# Mutating an antibody Fv against Q0ATU2

The target was the protein with UniProt accession Q0ATU2: MLDKKARIRTSREYRNVFEKGKRLSGRFLIIYYVENALDNNRFGFITNKKIGMAVIRNRIKRQLRAIVREYQGQVKNKHDIVLVARAGIGKSSFEGMEKDYIAIMKKAGLFARNANKID

The starting Fv, numbered sequentially along each chain, was: VH: EVQLVESGGGLVQPGGSLRLSCAASGFTVSDNYMNWVRQAPGKGLEWVSIIYRRGSTDYASWAKGRFTISRDNSKNTLYLQMNSLRAEDTAVYYCAREYGEWQYYFDYWGQGTLVTVSS VL: AYDMTQSPSTLSASVGDRVTITCQASQSIDSWLAWYQQKPGKAPKLLIHKASSLESGVPSRFKGSGSGTEFTLTISSLQPDDFATYYCQQYDSYSGEAYTFGGGTKVEIK

The predicted pose of the binder on its target:
């Protein structure tokens, strides 16, 4: 489970990532990421109404949080990272989302060197 | 030595069905992302389907509902069940192993099996 | 979905020639591009990943270059074993179809 201090909480915090961060797109996800001044990482999750009804959006958020939690120990510290779900994500299997997250995080260089043990 | 050997191709009438097999040696199928890719005569390569390590599957939009990827881990074998075949499904079908855990390209291919759909 | 455009579709060359094949993406794919070689009746063989990284066992006369939208495969001195069809493949997930191939370039004996 993500700790409260590992969450992006305010509109200002989200805006900082969107305005100053780098953007990288995957098949089902977009990430925005920027270095922060903390000793830890913070994560934010965005699903818009084009993805589906609230039940579907909540399921996707739970799945993304579970994926992030599974790999959070491998993420380089001092980053604010926002995951934005793309419109087609509801048609993906969970393992498809997980694979996309691993790929996009590796392409962004956000996994630590020992993260090569990702299954 | 990594090897992939496809079988089960042949001549079939439109509307018919075929099941393709891909016997793998030198690695464990369930530890890898396994794919089917096809090539119509004189044409380029086209992705068909993937099976993930934990058994989830995804398909090209045109294959969904007609084709089913599966595996038998005790036989270290990948399958493609093809139903409601059409003339445009005529192709050589390859099984392919995806490189690594987070990348979307293929390091080993089988020799392919020809499927001909003709009335 | 975005397109991968390969050129030329066919190229005639002699042993010893320098051969250049291009692949264009409709949108930037950074360096997430692979090159494959396919001989008649055979499966594709991976030559290059990440635009310029040679696979183990691939001769050094093969060189990949480029980033963004334009990529090249160069064979510095064509050998008899190099007459084949070459395919590029993007593996940036941008297209929503993670496995998009170019149309191929056939390299034939002049």
């Amino acid at each position: 489970m993500l700790d409260k201090k590992a969450r992006i909480r305010t509109s200002r915090e989200y805006r900082n990532v969107f305005e100053k961060g780098k953007r990288l797109s995957g098949r089902f996800l977009i990430i925005y990421y920027v270095e922060n001044a903390l000793d830890n990482n913070r994560f934010g999750f965005i699903t818009n109404k084009k993805i589906g009804m609230a039940v579907i959006r909540n399921r996707i958020k739970r799945q993304l949080r579970a994926i992030v939690r599974e790999y959070q120990g491998q993420v380089k510290n001092k980053h604010d990272i926002v995951l934005v779900a793309r419109a087609g994500i509801g048609k993906s299997s969970f393992e498809g989302m997980e694979k996309d997250y691993i790929a996009i995080m590796k392409k962004a260089g956000l996994f630590a060197r020992n993260a090569n043990k990702i299954d | 030595e990594v090897q992939l050997v496809e079988s089960g191709g042949g001549l079939v009438q439109p509307g018919g069905s075929l099941r393709l097999s891909c016997a793998a040696s030198g690695f464990t199928v369930s530890d890898n992302y396994m794919n089917w890719v096809r090539q119509a005569p004189g044409k380029g390569l086209e992705w068909v389907s993937i099976i993930y390590r934990r058994g989830s599957t995804d398909y090209a939009s045109w294959a969904k509902g007609r084709f089913t990827i599966s595996r038998d881990n005790s036989k270290n074998t990948l399958y493609l069940q093809m139903n409601s075949l059409r003339a445009e499904d005529t192709a050589v079908y390859y099984c392919a192993r995806e490189y690594g855990e987070w990348q979307y390209y293929f390091d080993y291919w089988g020799q392919g099996t020809l499927v001909t759909v003709s009335s | 979905a975005y397109d991968m455009t390969q050129s030329p579709s066919t190229l005639s060359a002699s042993v010893g020639d320098r051969v250049t094949i291009t692949c264009q993406a409709s949108q930037s794919i950074d360096s997430w591009l692979a090159w494959y070689q396919q001989k008649p009746g055979k499966a594709p063989k991976l030559l290059i990943h990440k635009a310029s990284s040679l696979e183990s066992g691939v001769p050094s006369r093969f060189k990949g270059s480029g980033s963004g939208t334009e990529f090249t495969l160069t064979i510095s001195s064509l050998q008899p074993d190099d007459f084949a069809t070459y395919y590029c493949q993007q593996y940036d997930s941008y297209s929503g179809e993670a496995y998009t191939f170019g149309g191929g370039t056939k390299v034939e004996i002049k």

Every structure and binding outcome here came from computer prediction, and none was measured in the laboratory.

## Light-chain Y91->W/S93->D

The first mutant, light-chain Y91->W/S93->D in CDR-L3, was predicted to strengthen binding greatly. The old tyrosine had made a backbone hydrogen bond to target K107, whereas the tryptophan lay against the target loop at G26 and R27. Light-chain S93 had occupied that spot, and its replacement only grazed the target.

The pose shifted, bringing heavy-chain Y104 against target R27 and light-chain D30 into a salt bridge with target K107. A broad ring plausibly suited the exposed backbone around a glycine, but the two mutations shared the credit. This mutant became the parent.

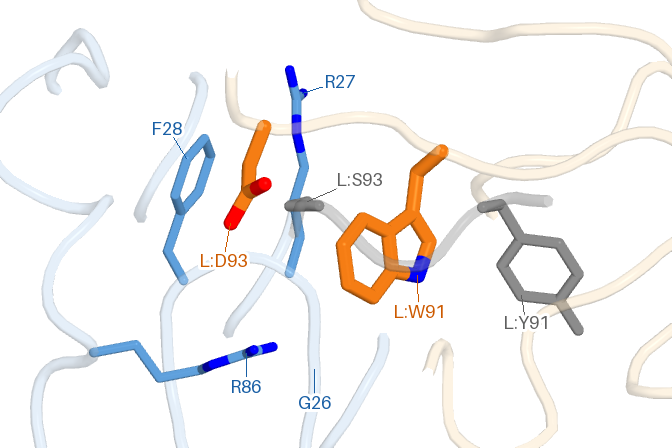
Light-chain Y91->W/S93->D is shown near target G26, R27, F28 and R86, with the old binder laid onto the new pose, old side chains gray, new ones orange and target residues blue. In every panel, a dashed line is a polar contact in that particular model; only those that persist from model to model count as bonds in the text.

## Heavy-chain R54->Y/S56->R/W102->E and light-chain W32->K/A98->E

These five mutations were expected to give a far weaker binder. In the parent, heavy-chain R54 and S56 of CDR-H2 had gripped target E95, with R54 also pairing with target E70 and E98. Light-chain W32 had rested on the target helix at A103 and K107.

The mutant could not be placed reliably, so its contacts were unknown. Replacing several working side chains at once was the likely problem, and the parent was kept.

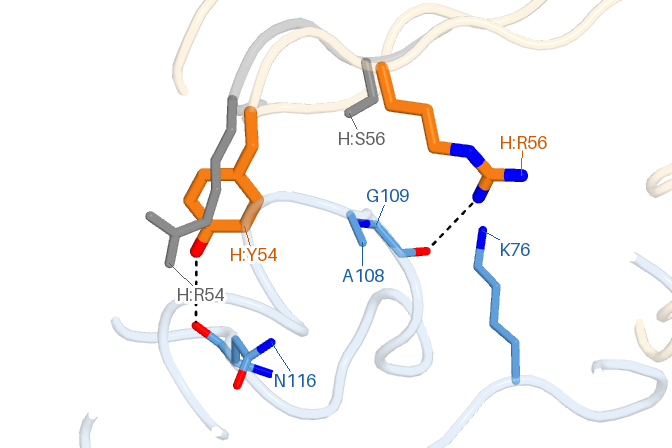
Heavy-chain R54->Y/S56->R is shown with target K76, A108, G109 and N116, the old binder laid onto the new pose.

## Heavy-chain D58->E/S61->D/Y99->G/Q103->N and light-chain K50->D

This set was predicted to strengthen binding. Two positions without stable contacts gained salt bridges: heavy-chain E58 with target R27, and light-chain D50 with target K107, which light-chain D30 released. The longer acid presumably supplied reach, while the charge reversal suited a basic neighborhood.

In CDR-H3, heavy-chain N103 settled against target K99 and A103 and hydrogen-bonded to the K99 backbone, where glutamine had only brushed the helix. Heavy-chain D61 and G99 made little or no contact. No single mutation could be credited, and all five were carried forward.

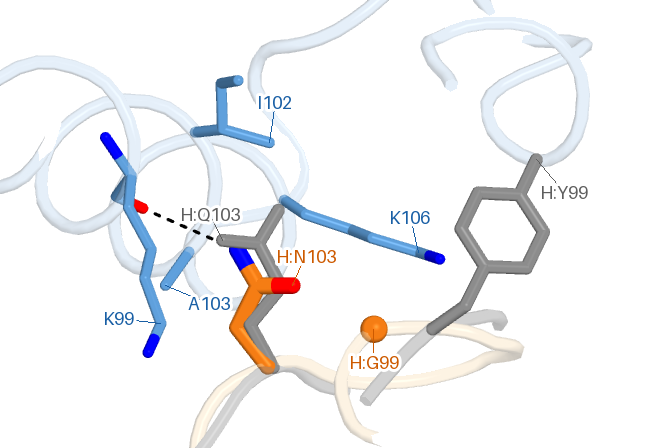
Heavy-chain Y99->G/Q103->N is shown with target K99, I102, A103 and K106.

## Heavy-chain G55->K and light-chain W91->D/A98->D

Here the prediction was much weaker binding, and the parent stayed. Heavy-chain K55 lost the backbone hydrogen bond that glycine had made to target E95. Light-chain D91 gave up the tryptophan's packing on target G26 and R27, light-chain D98 remained at the fringe, and the pose moved. Each new charge lay near an opposite one, yet none formed a salt bridge, suggesting that fit mattered more than charge at these sites.

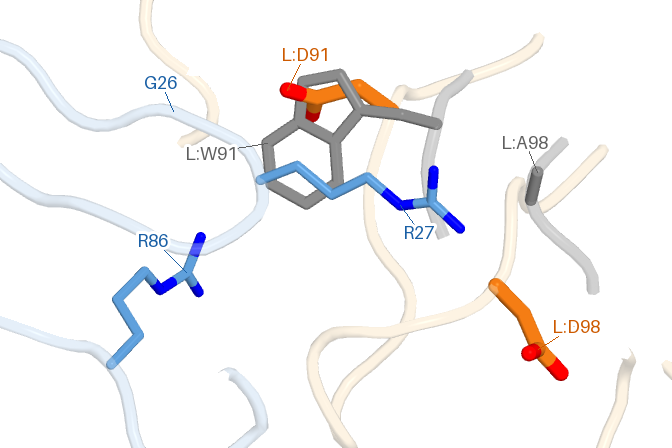
Light-chain W91->D/A98->D is shown with target G26, R27 and R86.

## Heavy-chain N103->E/Y105->F

Heavy-chain N103->E/Y105->F left predicted binding about the same. The glutamate still lay against target K99 and A103, but exchanged the hydrogen bond to the K99 backbone for a salt bridge with target K106, perhaps an even trade. Neither ring at heavy-chain 105 held a lasting contact. The mutations were not adopted.

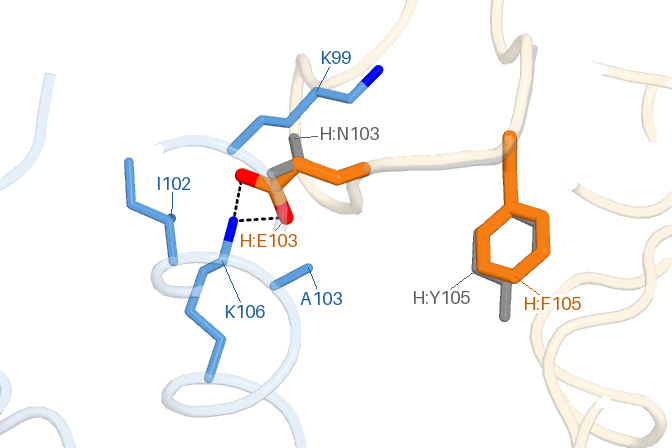
Heavy-chain N103->E/Y105->F is shown beside target K99, I102, A103 and K106.

## Light-chain A98->P

On its own, light-chain A98->P was predicted to weaken binding. Proline packed against target R27, which alanine had scarcely reached, but the effects spread beyond CDR-L3. Heavy-chain W102 let go of target K106 and heavy-chain N103 of target K99, while contacts appeared at target N116 and I118. The rigid proline may have disturbed how the neighboring loops sat on the helix, and the parent kept its alanine.

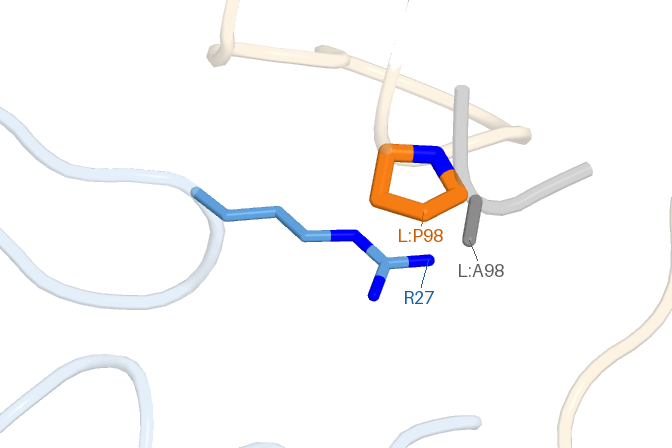
Light-chain A98->P is shown next to target R27.

## Heavy-chain I50->V/D61->S/N103->E

The mutant with heavy-chain I50->V/D61->S/N103->E was expected to be a weaker binder and was set aside. Valine lost the isoleucine's faint touch on target K99, and framework position 61 still had no stable contact. The glutamate made a backbone hydrogen bond to K99 without the asparagine's packing, and heavy-chain Y104 stopped packing on target D100 and A103. A looser fit along the helix was a plausible cause.

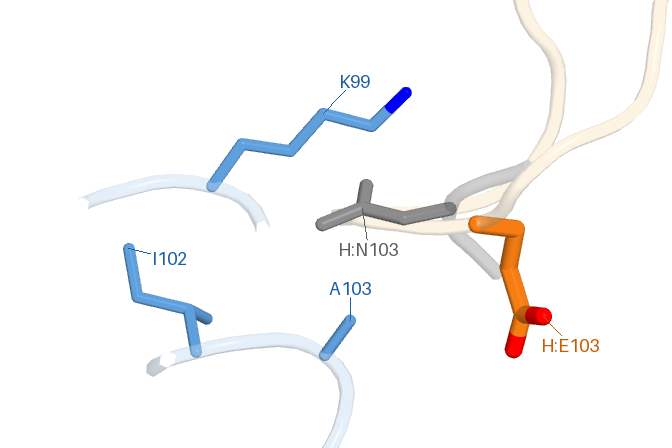
Heavy-chain N103->E is shown with target K99, I102 and A103.

## Light-chain D93->E

Light-chain D93->E was predicted to strengthen binding slightly. Aspartate had already formed a salt bridge with target R86. Glutamate kept it, packed against R86 and G88, and hydrogen-bonded to the target backbone at A87 and G88. One more methylene apparently let the carboxylate reach into that loop.

Nearby, light-chain Y2 gained a hydrogen bond to target R86, and light-chain Y94 met target G88. This mutant became the new parent.

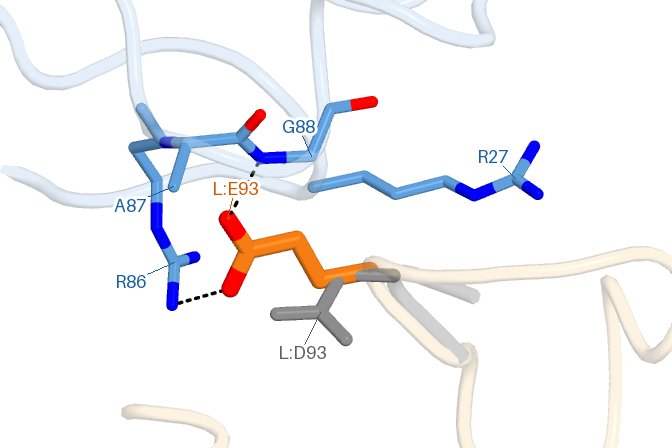
Light-chain D93->E is shown with target R27, R86, A87 and G88.

## Heavy-chain N103->E and light-chain E93->D/S95->P

Predicted binding fell sharply with this combination. Light-chain D93 held only a backbone hydrogen bond to target R86 in place of the glutamate's network, and heavy-chain E103 lost the packing on target K99 and A103. Light-chain P95, like the serine before it, hardly met the target, but the pose shifted. Proline may have reshaped CDR-L3, although it was not tested alone. The parent was retained.

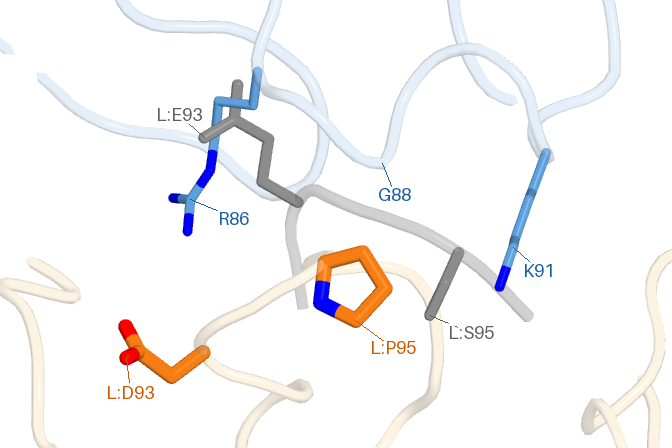
Light-chain E93->D/S95->P is shown with target R86, G88 and K91, the old binder laid onto the new pose.

## Heavy-chain N103->E/Y105->G and light-chain E93->D

This mutant was expected to be a much weaker binder and was dropped. Heavy-chain E103 left target K99 and A103 for K106, while light-chain D93 lost its hold on target R86, A87 and G88. Heavy-chain Y105 had made no steady contact, yet with glycine there, its neighbor Y104 no longer packed on target R27 and K99. Since phenylalanine had been tolerated, a ring at 105 may have supported CDR-H3 from within.

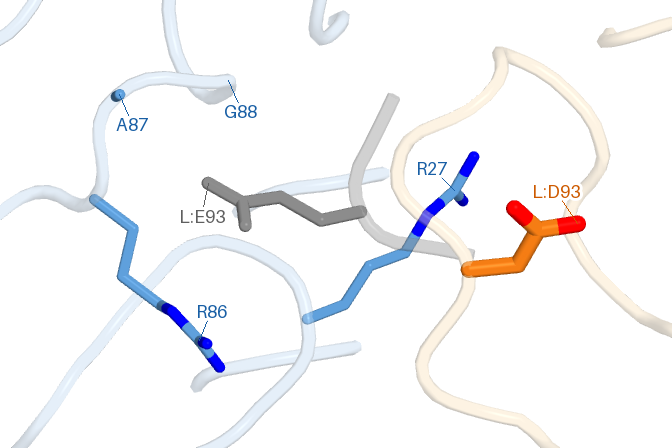
Light-chain E93->D is shown with target R27, R86, A87 and G88.

## Heavy-chain N32->Y/N103->E and light-chain E93->D

Together these mutations were predicted to weaken binding, so the parent stood. Heavy-chain position 32, in CDR-H1, made no stable contact before or after, and heavy-chain E103 again swapped a hydrogen bond for the salt bridge to target K106. Light-chain D93 still paired with target R86 but lost the backbone bonds to A87 and G88. The shorter acid probably explained part of the decline.

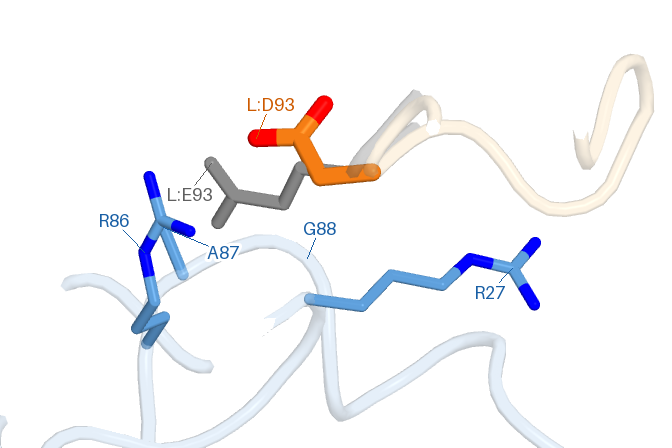
Light-chain E93->D is drawn beside target R27, R86, A87 and G88.

## Heavy-chain G100->T/N103->E and light-chain E93->D

A weaker binder was expected here as well. Heavy-chain T100 gained a backbone hydrogen bond to target K106, and heavy-chain E103 a salt bridge, but heavy-chain E101 lost its own bond to that lysine. Light-chain D93 came away from target R86 and merely skimmed R27. The gains on the helix apparently did not cover the losses, and nothing was carried forward.

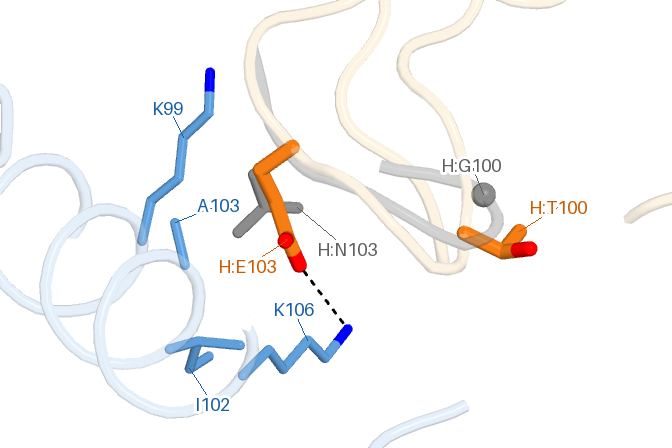
Heavy-chain G100->T/N103->E is shown with target K99, I102, A103 and K106.

## Heavy-chain D31->S/G100->S/E101->S/W102->D/N103->W

This set, mostly in CDR-H3, was predicted to strengthen binding slightly. Heavy-chain W103 lay against target K99 and I102, replacing the asparagine's hydrogen bond with a larger nonpolar surface. Heavy-chain S101 and D102 gave up their predecessors' hold on target K106, and heavy-chain positions 31 and 100 remained without steady contacts.

Covering the isoleucine and the lysine's hydrocarbon stem may have outweighed those losses, though the tryptophan was never tested separately. All five mutations entered the parent.

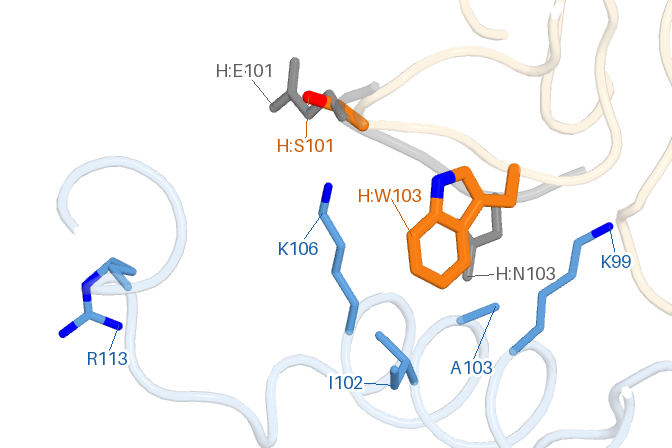
Heavy-chain E101->S/N103->W is shown with target K99, I102, A103, K106 and R113.

## Heavy-chain S101->D/D102->S

The swap S101->D/D102->S in the heavy chain made no appreciable difference to predicted binding. The old serine had only brushed target K106, and neither new residue engaged the target consistently. The acid seemed to lack a partner in either place, and the parent was unchanged.

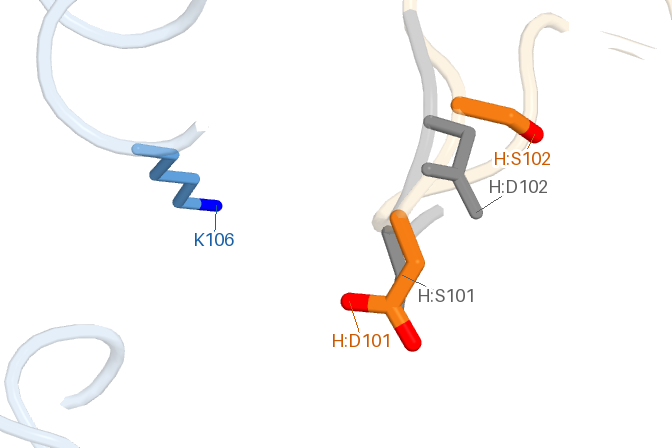
Heavy-chain S101->D/D102->S is shown with target K106.

## Heavy-chain S31->D/D102->E and light-chain Y94->F

This mutant was expected to bind about as well as the parent, which it did not replace. Both heavy-chain positions stayed out of stable contact. Light-chain F94 kept the tyrosine's packing on target G88 and added A87, suggesting that the hydroxyl was dispensable.

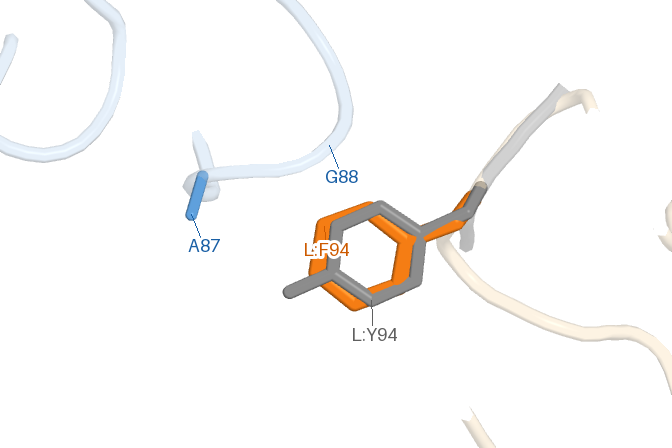
Light-chain Y94->F is shown beside target A87 and G88.

## Heavy-chain Y52->H/Y104->N and light-chain D30->N

These mutations were predicted to weaken binding greatly, and none was kept. Heavy-chain Y52 had covered target E95, G96 and K99, but histidine reached only E95. Heavy-chain Y104 had spanned target R27, K99, D100 and A103, whereas asparagine offered just a hydrogen bond to K99. Light-chain N30 lost the aspartate's bond to the target S25 backbone and moved to L24. Shrinking the two tyrosines probably cost important packing, although the three effects could not be separated.

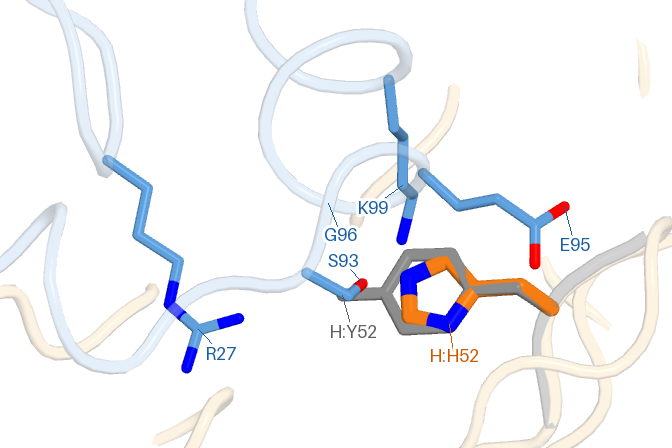
Heavy-chain Y52->H is shown with target R27, S93, E95, G96 and K99.

## The accumulated mutations

The best design was the parent formed by heavy-chain D31->S/G100->S/E101->S/W102->D/N103->W: VH: EVQLVESGGGLVQPGGSLRLSCAASGFTVSSNYMNWVRQAPGKGLEWVSIIYRRGSTEYADWAKGRFTISRDNSKNTLYLQMNSLRAEDTAVYYCAREGSSDWYYFDYWGQGTLVTVSS VL: AYDMTQSPSTLSASVGDRVTITCQASQSIDSWLAWYQQKPGKAPKLLIHDASSLESGVPSRFKGSGSGTEFTLTISSLQPDDFATYYCQQWDEYSGEAYTFGGGTKVEIK

Relative to the start, it carried heavy-chain D31->S/D58->E/S61->D/Y99->G/G100->S/E101->S/W102->D/Q103->W and light-chain K50->D/Y91->W/S93->E. It was expected to be a far stronger binder, and its interface was modelled with confidence.

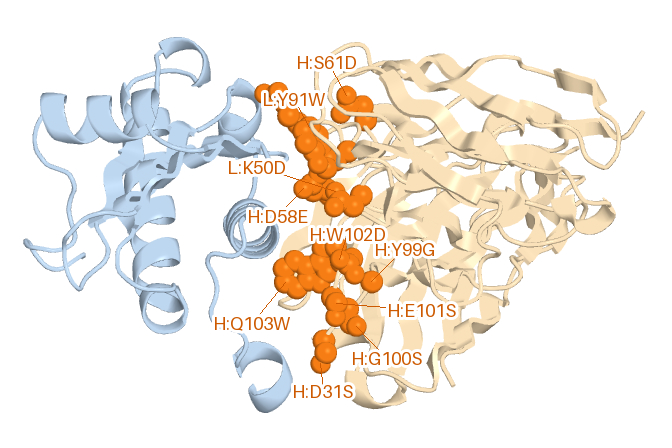
The final complex is shown with the target pale blue, the binder pale orange and side chains that differ from the start as orange spheres.

## What this target wanted from a binder

The predictions favored aromatic packing across the target helix from E95 to K107 and the loop at G26 and R27. Heavy-chain Y33, Y52, W103 and Y104 gathered around target K99, light-chain W32 covered target A103, I104 and K107, and light-chain W91 lay on the loop. Heavy-chain R54, G55 and S56 held target E95, largely through backbone hydrogen bonds.

Around those rings, the favored designs placed acids within reach of basic residues: heavy-chain E58 at target R27, heavy-chain E98 at target K99, light-chain D50 at target K107 and light-chain E93 at target R86. Only that last choice was isolated, with glutamate slightly ahead of aspartate. Heavy-chain positions 31, 101 and 102 tolerated serine or an acid, and light-chain 94 accepted tyrosine or phenylalanine.

The predictions disfavored proline at light-chain 98. With less certainty about individual mutations, they also argued against proline at light-chain 95, glycine at heavy-chain 105, changes to the turn that held target E95, and replacement of the central aromatic rings with smaller or charged side chains.